Engineer: The target is a DUF4123 domain-containing protein from Rhodospirillales: MAGTALPPEEFSGLIGQPVLALAVHPAVFPRLRVMSAGRQRVVSDGLRGRGPALGWHEGWLHGWAGTAEARVFLAYEPSAEQLALMLWEDGRPSLFIPPRWAPWPEALRLPLRGFNPELEAQLRWGA

The starting nanobody, numbered sequentially along the chain: EVQLVESGGGLVQPGGSLRLSCAASGSISSYDLKAWYRQAPGKGRELVAGIDFLGNTYYADSVKGRFTISRDNAKNTLYLQMNSLRPEDTAVYYCAFTYAFSFDVDDAAYWGQGTLVTVSS

Co-folded model of the target and the binder:
């Protein structure tokens, strides 16, 4: 049931909303601001772009948004209070948290196919 | 479109106090970062104090313990209470709003025209 469990009540209203709604959530924004240091303007501009509605997959809220110049993937796991962030600028990788060469959570494999289908072969996957 | 108008500047003696106000009008975003910057003659514009939409505050080291940023959302007004003023606080003070998650001066989206603060005997 863990991978199919409903999100905690405080986060359930985010499903179906733009990824920006996750980015500005009190549990997320202070950490996102720190994690995006050095690229904060590009990340904030990308999150104001267009993208799919937030989804819930295997314990993670996930979504992305972008413009022609920048695309931002953002995901949050409420149970472990973990964030994942990926920024592509002009079609090039720019910022990865966790780092690009570190294991990425297996639960994010499917969400990331929608963002960039080539990533499955390029990333290491782990717990 | 957002318009920002500062007020409350003036001439004050060292050790004195002033309260700056920034009245905001127009299409104000709920998620803007709001901040005060200052620019002394011949220097670049520097962050003085910032406040995010969650209410967290940020201060330059030079003003910590002396200045307090606050807001009144009902009045769309940002304030800067400046206590224990020093001659080095002399500058034009500007308020600014940004959605950029950053208090970097280059990331500000809207600026006021500024209000002059002079600290001199």
């Amino acid at each position: 049931m863990a991978g199919t469990a409903l999100p905690p009540e405080e986060f359930s209203g985010l499903i179906g909303q733009p990824v920006l709604a996750l980015a500005v959530h009190p549990a997320v924004f202070p950490r996102l601001r720190v994690m995006s240091a050095g690229r904060q303007r590009v990340v904030s501009d990308g999150l104001r772009g267009r993208g799919p509605a937030l989804g819930w997959h295997e314990g993670w809220l996930h979504g992305w948004a972008g413009t022609a110049e920048a695309r931002v993937f953002l995901a949050y796991e409420p149970s472990a209070e973990q964030l994942a962030l990926m920024l592509w600028e002009d079609g090039r990788p720019s910022l990865f948290i966790p780092p690009r060469w570190a294991p990425w959570p297996e639960a994010l494999r499917l969400p990331l196919r929608g963002f960039n289908p080539e990533l499955e072969a390029q990333l290491r996957w782990g717990a | 479109e957002v318009q920002l108008v500062e007020s409350g500047g003036g001439l004050v003696q060292p050790g004195g106090s002033l309260r700056l106000s920034c009245a905001a009008s127009g299409s104000i975003s709920s998620y803007d970062l709001k901040a005060w910057y200052r620019q002394a003659p011949g220097k670049g514009r520097e962050l003085v104090a910032g406040i995010d939409f969650l209410g967290n505050t940020y201060y330059a080291d030079s003003v910590k313990g002396r200045f307090t940023i606050s807001r009144d959302n009902a009045k769309n007004t940002l304030y800067l209470q400046m206590n224990s003023l020093r001659p080095e606080d002399t500058a034009v003070y500007y308020c600014a709003f940004t959605y950029a998650f950053s208090f970097d001066v280059d990331d500000a989206a809207y600026w006021g025209q500024g209000t002059l603060v002079t600290v001199s005997s």

Analyst: Every structure and binding outcome here is computed rather than measured.

Engineer: The first mutant is L33M+F53Y. Binder L33, in CDR1, grazes target F29 and R33, while F53, in CDR2, rests against target V24 and F29. What is the effect on binding?

Analyst: Predicted binding suffers badly, so the starting design remains the incumbent. No reliable bound pose emerges. A more flexible chain at 33 or an added hydroxyl at 53 could be responsible, but the two cannot be separated.

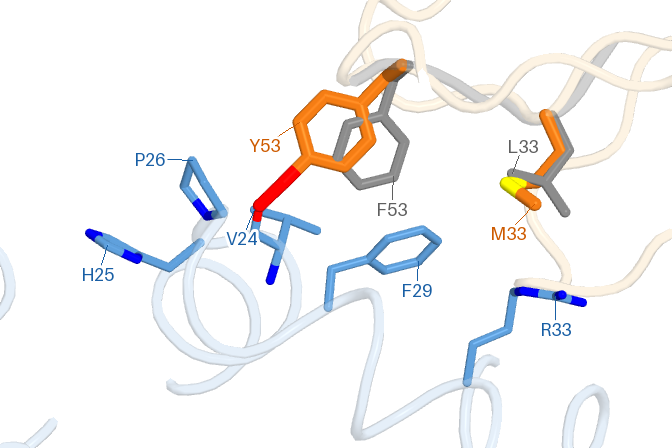
L33M+F53Y near target V24, F29 and R33, with old side chains gray, new ones orange and target residues blue. In every panel, a dashed line is a polar contact in that particular model; only those that persist from model to model count as bonds in the text.

Engineer: In Y58D+Y99H, Y58 of CDR2 only brushes target R33, and Y99 of CDR3 lies against target R48. Does this strengthen binding?

Analyst: Yes, it is predicted to, and this mutant becomes the incumbent. D58 makes no lasting contact, while H99 forms backbone hydrogen bonds with target S44 and R48. A smaller ring may let the loop settle closer, and added negative charge may suit this arginine-rich surface, but neither edit can claim the credit alone.

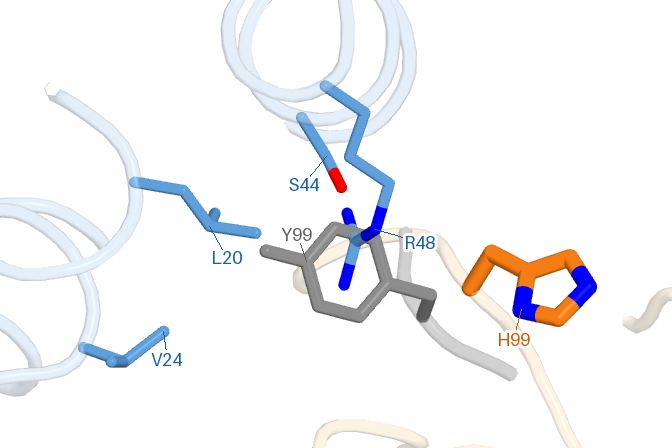
Y99H with target L20, V24, S44 and R48.

Engineer: Next is N56D+F101Y. N56, in CDR2, skims target P30. F101, in CDR3, nestles among target F29, L32, R33, Q40, S44 and L47, with a backbone hydrogen bond to R33. How does recognition change?

Analyst: It worsens sharply in the prediction, and no dependable pose is found. Tyrosine's hydroxyl may be hard to accommodate in that partly hydrophobic pocket, though the new charge at 56 could also contribute.

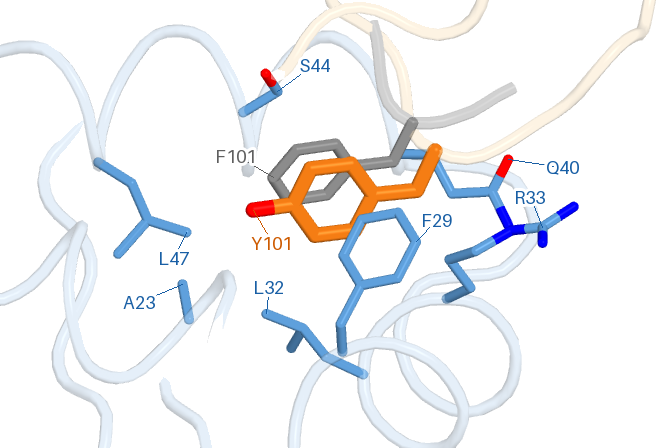
F101Y with target F29, L32, R33, Q40, S44 and L47.

Engineer: What verdict would you give L33P alone? The binder's leucine makes only glancing contact with target F29 and R33.

Analyst: Strongly unfavourable; expected binding drops, with no credible pose. Proline removes a backbone NH and restricts the chain, which could distort the base of CDR1.

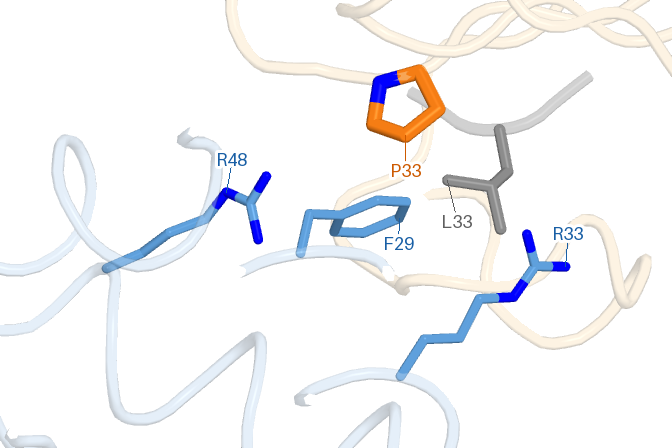
L33P with target F29, R33 and R48.

Engineer: L33Y puts an aromatic ring at that same lightly touching position. Characterise its effect.

Analyst: Modelled binding suffers greatly, again without a trustworthy pose. Every replacement of binder L33 so far has fared poorly, although methionine came with another edit. The slight target contacts don't explain this; leucine may instead support the shape of the binding loops.

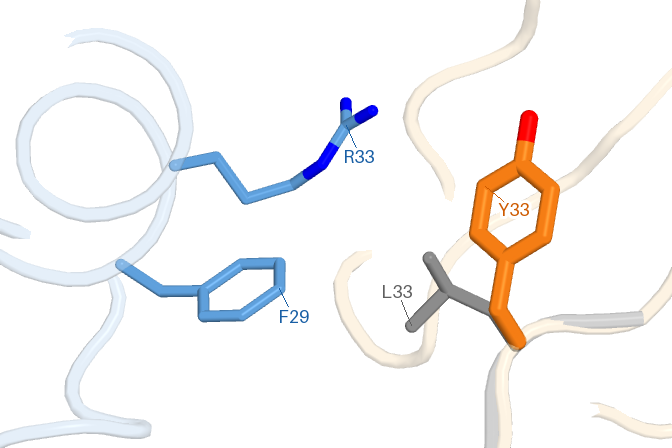
L33Y overlaid on the incumbent's pose, beside target F29 and R33.

Engineer: Take F53L+D107P. F53 covers target V24 and F29, and D107, in CDR3, leans on target R41 and forms a salt bridge with it. Is binding stronger?

Analyst: No, it is predicted to be far weaker, and the complex has no convincing pose. The mutant gives up an aromatic ring and a charge pair while constraining CDR3, and any of these could be the cost.

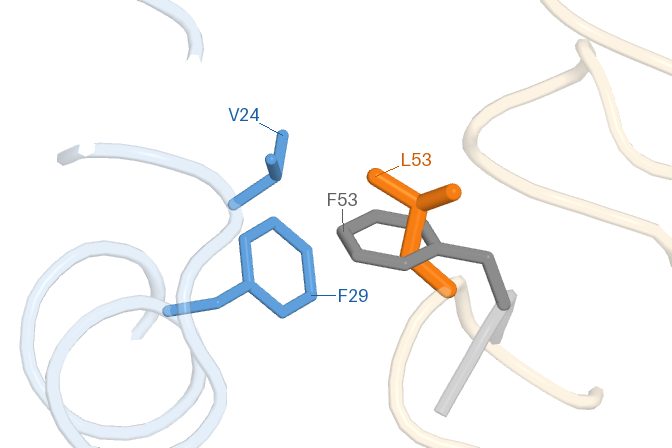
F53L overlaid on the incumbent's pose, beside target V24 and F29.

Engineer: How does N56L alter recognition? The binder's asparagine just reaches target P30.

Analyst: Predicted recognition is essentially unchanged, so the incumbent stays. Leucine touches P30 just as lightly, and binder F101 loses contact with target L47. Position 56 seems too peripheral for extra hydrophobicity to pay.

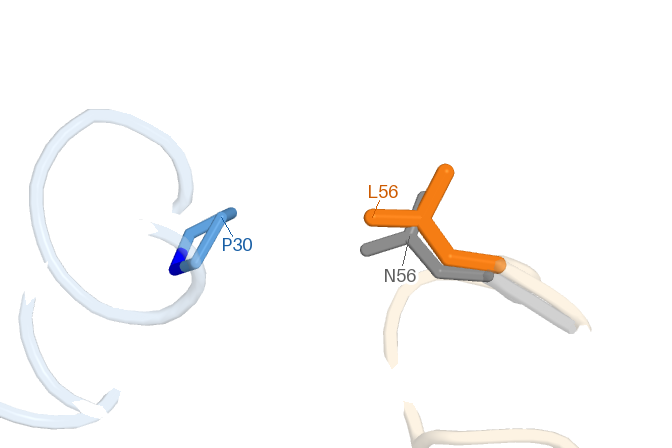
N56L with target P30.

Engineer: A109D changes a CDR3 alanine that has no steady contact with the target. Your verdict?

Analyst: Favourable; computed binding goes up, and A109D joins the incumbent. D109 forms a salt bridge with target R41, offering a carboxylate that alanine lacks. That probably outweighs the loss of binder H99's hydrogen bond to target S44 and binder F101's contact with target L47.

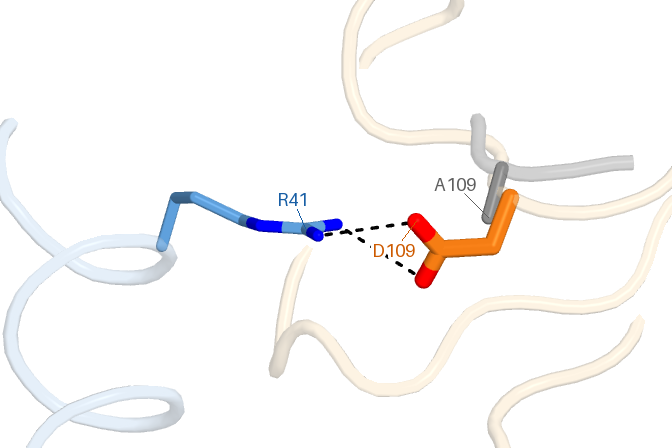
A109D with target R41.

Engineer: F53W enlarges the ring lying on target V24 and F29. What is its effect?

Analyst: Binding is about the same in the model, so F53 is kept. Tryptophan retains that packing and hydrogen-bonds to the backbone of V24. Binder Y31 also gains a backbone hydrogen bond to target R48, and binder F101 touches target Q40. There is apparently room for a larger ring, but added contacts need not bring a net gain.

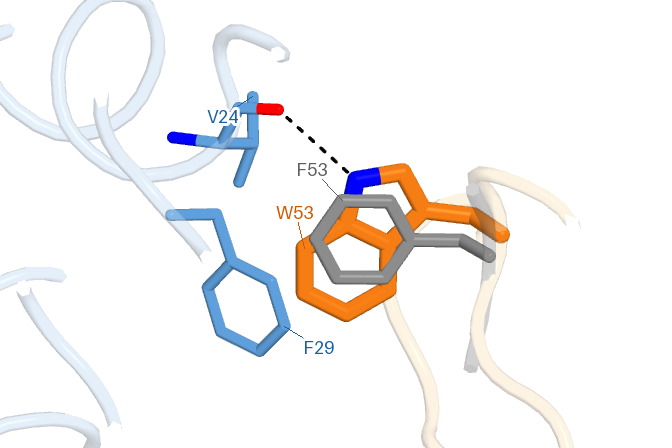
F53W with target V24 and F29.

Engineer: In the incumbent, F101 sits against target F29, L32 and S44 and makes a backbone hydrogen bond to R33. Does F101E strengthen binding?

Analyst: No, expected binding is much weaker, with no reliable pose. Despite the arginines nearby, this spot is largely hydrophobic. Glutamate would likely lose the ring's packing and pay to shed water from its charge.

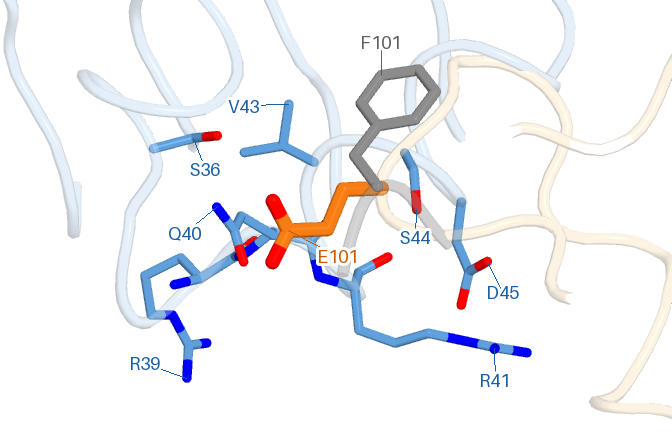
F101E overlaid on the incumbent's pose, near target Q40, R41, V43 and S44.

Engineer: F101L offers those same target residues a nonpolar side chain. How is recognition affected?

Analyst: It is predicted to worsen severely, and again no pose is dependable. Hydrophobicity alone seems insufficient. Together with the glutamate and tyrosine mutants, this suggests that the pocket prefers phenylalanine's flat, wholly nonpolar ring.

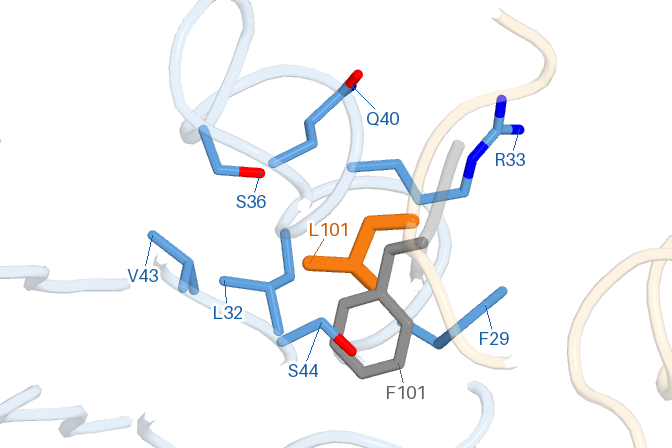
F101L with target F29, L32, R33, Q40 and S44.

Engineer: Y31F removes the hydroxyl from a CDR1 tyrosine that rests on target V24. What is the verdict?

Analyst: Very unfavourable; modelled binding falls. F31 holds no steady contact. Instead, binder D32 meets target F29 and forms a salt bridge with target R48, while binder L33 presses on target R33. CDR1 appears to shift, perhaps because a purely nonpolar ring sits poorly here, and the new contacts do not compensate.

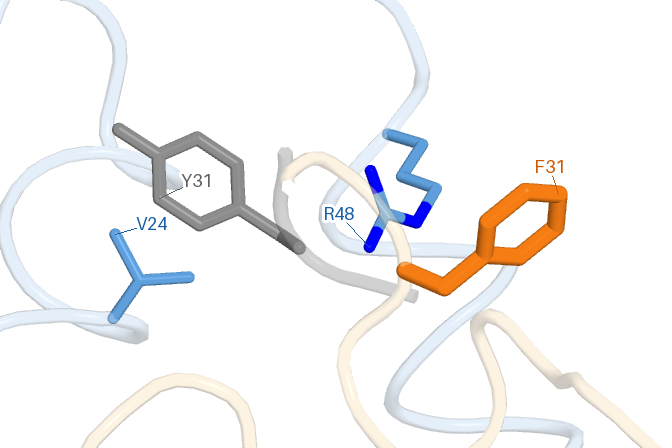
Y31F with target V24 and R48.

Engineer: Binder D107 now makes a backbone hydrogen bond to target R41. Characterise the effect of D107L.

Analyst: Predicted binding suffers heavily, although leucine keeps that bond and packs against R41. Binder L33 gains contact with target F29 and binder H99 regains its bond to target S44, but binder L54 leaves target P30. Negative charge near R41 probably matters even without a direct salt bridge.

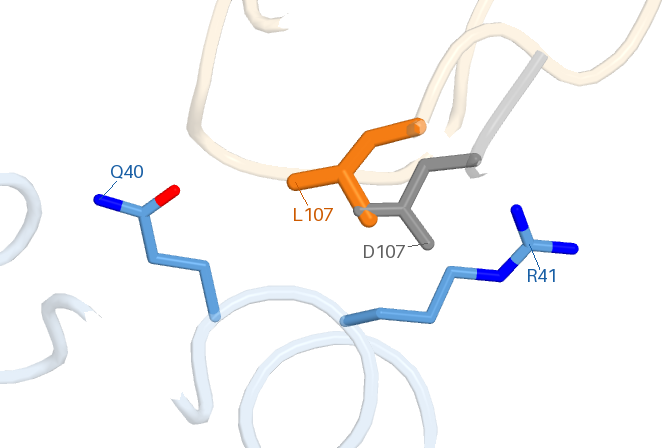
D107L with target Q40 and R41.

Engineer: T98, in CDR3, hydrogen-bonds to target R41. Does T98L make binding stronger?

Analyst: No, the prediction is for much weaker binding. L98 has no stable contact, and binder L54 and S102 part from target P30 and Q40 respectively. Binder Y31 gains a backbone bond to target R48 and binder F101 reaches target L47, to no avail. A small polar residue likely helps seat CDR3 against R41 in a way leucine cannot.

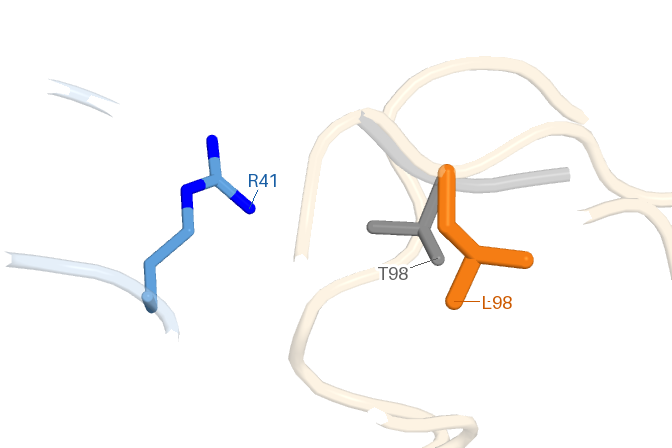
T98L with target R41.

Engineer: Binder D32, in CDR1, has no persistent target contact in the incumbent. How does D32N alter recognition?

Analyst: Computed recognition is far worse. N32 packs against target F29, and binder F101 adds contacts with target R33, Q40 and L47. However, binder Y31 slips off target V24, and binder H99 loses its backbone bond to target R48. Since the side chain's size hardly changes, the charge may be what helps position the loops against this positive surface.

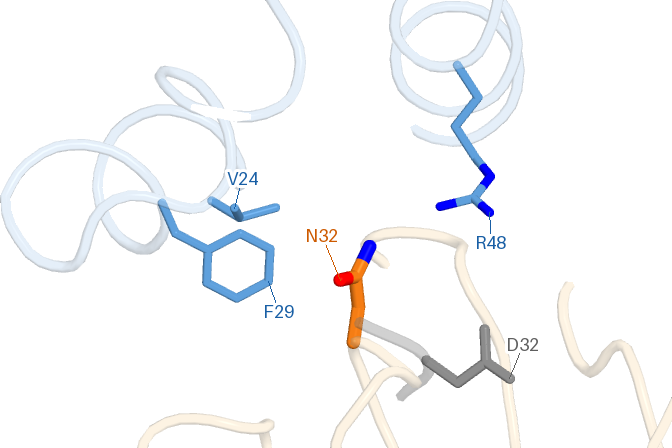
D32N with target V24, F29 and R48.

Engineer: A100, in CDR3, is tucked against target R41. What verdict does A100P get?

Analyst: Highly unfavourable; expected binding goes down, and no credible pose remains. Proline may force a backbone shape that misplaces its neighbours, binder H99 and F101.

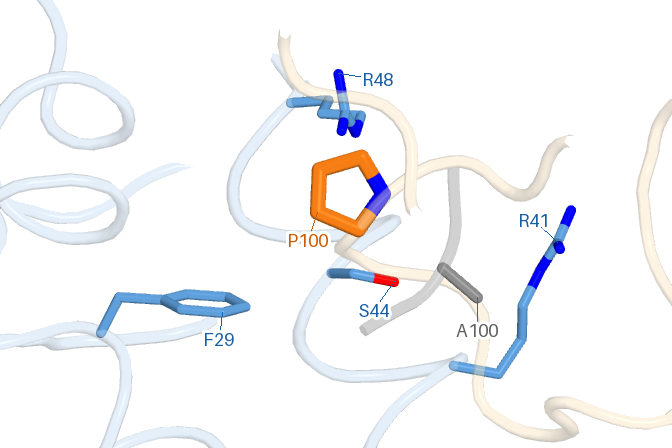
A100P overlaid on the incumbent's pose, near target F29, R41, S44 and R48.

Engineer: Y31T swaps the tyrosine on target V24 for a small, branched side chain. What is the effect on binding?

Analyst: Predicted binding improves, making this the incumbent. T31 still packs on V24 and hydrogen-bonds to target R48 through both backbone and side chain. Binder F101 also gains a backbone bond to target S44. Threonine plausibly offers a methyl to the valine and a hydroxyl to the arginine. Given Y31F, a hydroxyl seems more useful here than a ring.

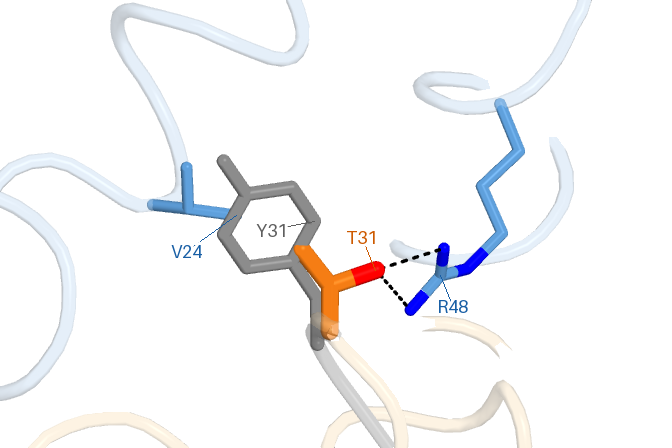
Y31T with target V24 and R48.

Engineer: Which design is best overall?

Analyst: The one carrying Y31T+Y58D+Y99H+A109D. It has a confidently modelled interface and is predicted to bind far better than the start: EVQLVESGGGLVQPGGSLRLSCAASGSISSTDLKAWYRQAPGKGRELVAGIDFLGNTDYADSVKGRFTISRDNAKNTLYLQMNSLRPEDTAVYYCAFTHAFSFDVDDADYWGQGTLVTVSS

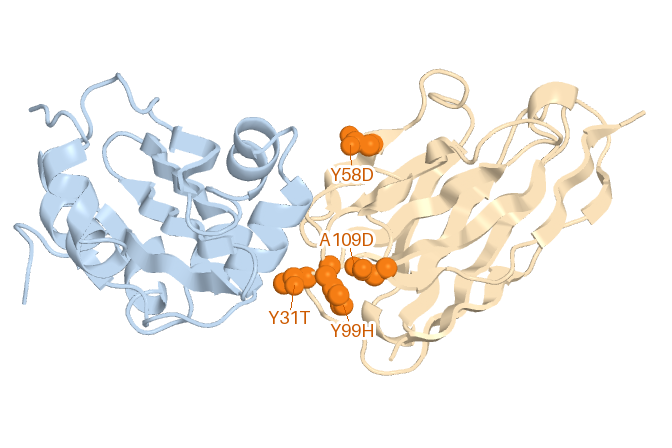
The final complex, with the target pale blue, the binder pale orange and side chains that differ from the start as orange spheres.

Engineer: What does this target want from a binder?

Analyst: The predictions favor a hydrophobic centre with polar and acidic residues around it. Binder F101 fills the pocket at target F29, L32 and S44, and phenylalanine is the only residue seen to work there. Binder D52, F53 and L54 cover target F29 and its surroundings, with either phenylalanine or tryptophan suiting 53. Binder S102 and F103 rest on target Q40 and R33.

Target R41 is best met by the binder's small T98 and A100 and acidic D107 and D109. Target R48 pairs with binder T31 and H99, though histidine's benefit is never separated from Y58D.

The predictions argue against removing the binder's charge at 32 or 107, putting leucine at 98 or phenylalanine at 31, and introducing proline at 33 or 100. They also favor leaving binder L33 alone, since a residue can matter while making little contact with the target.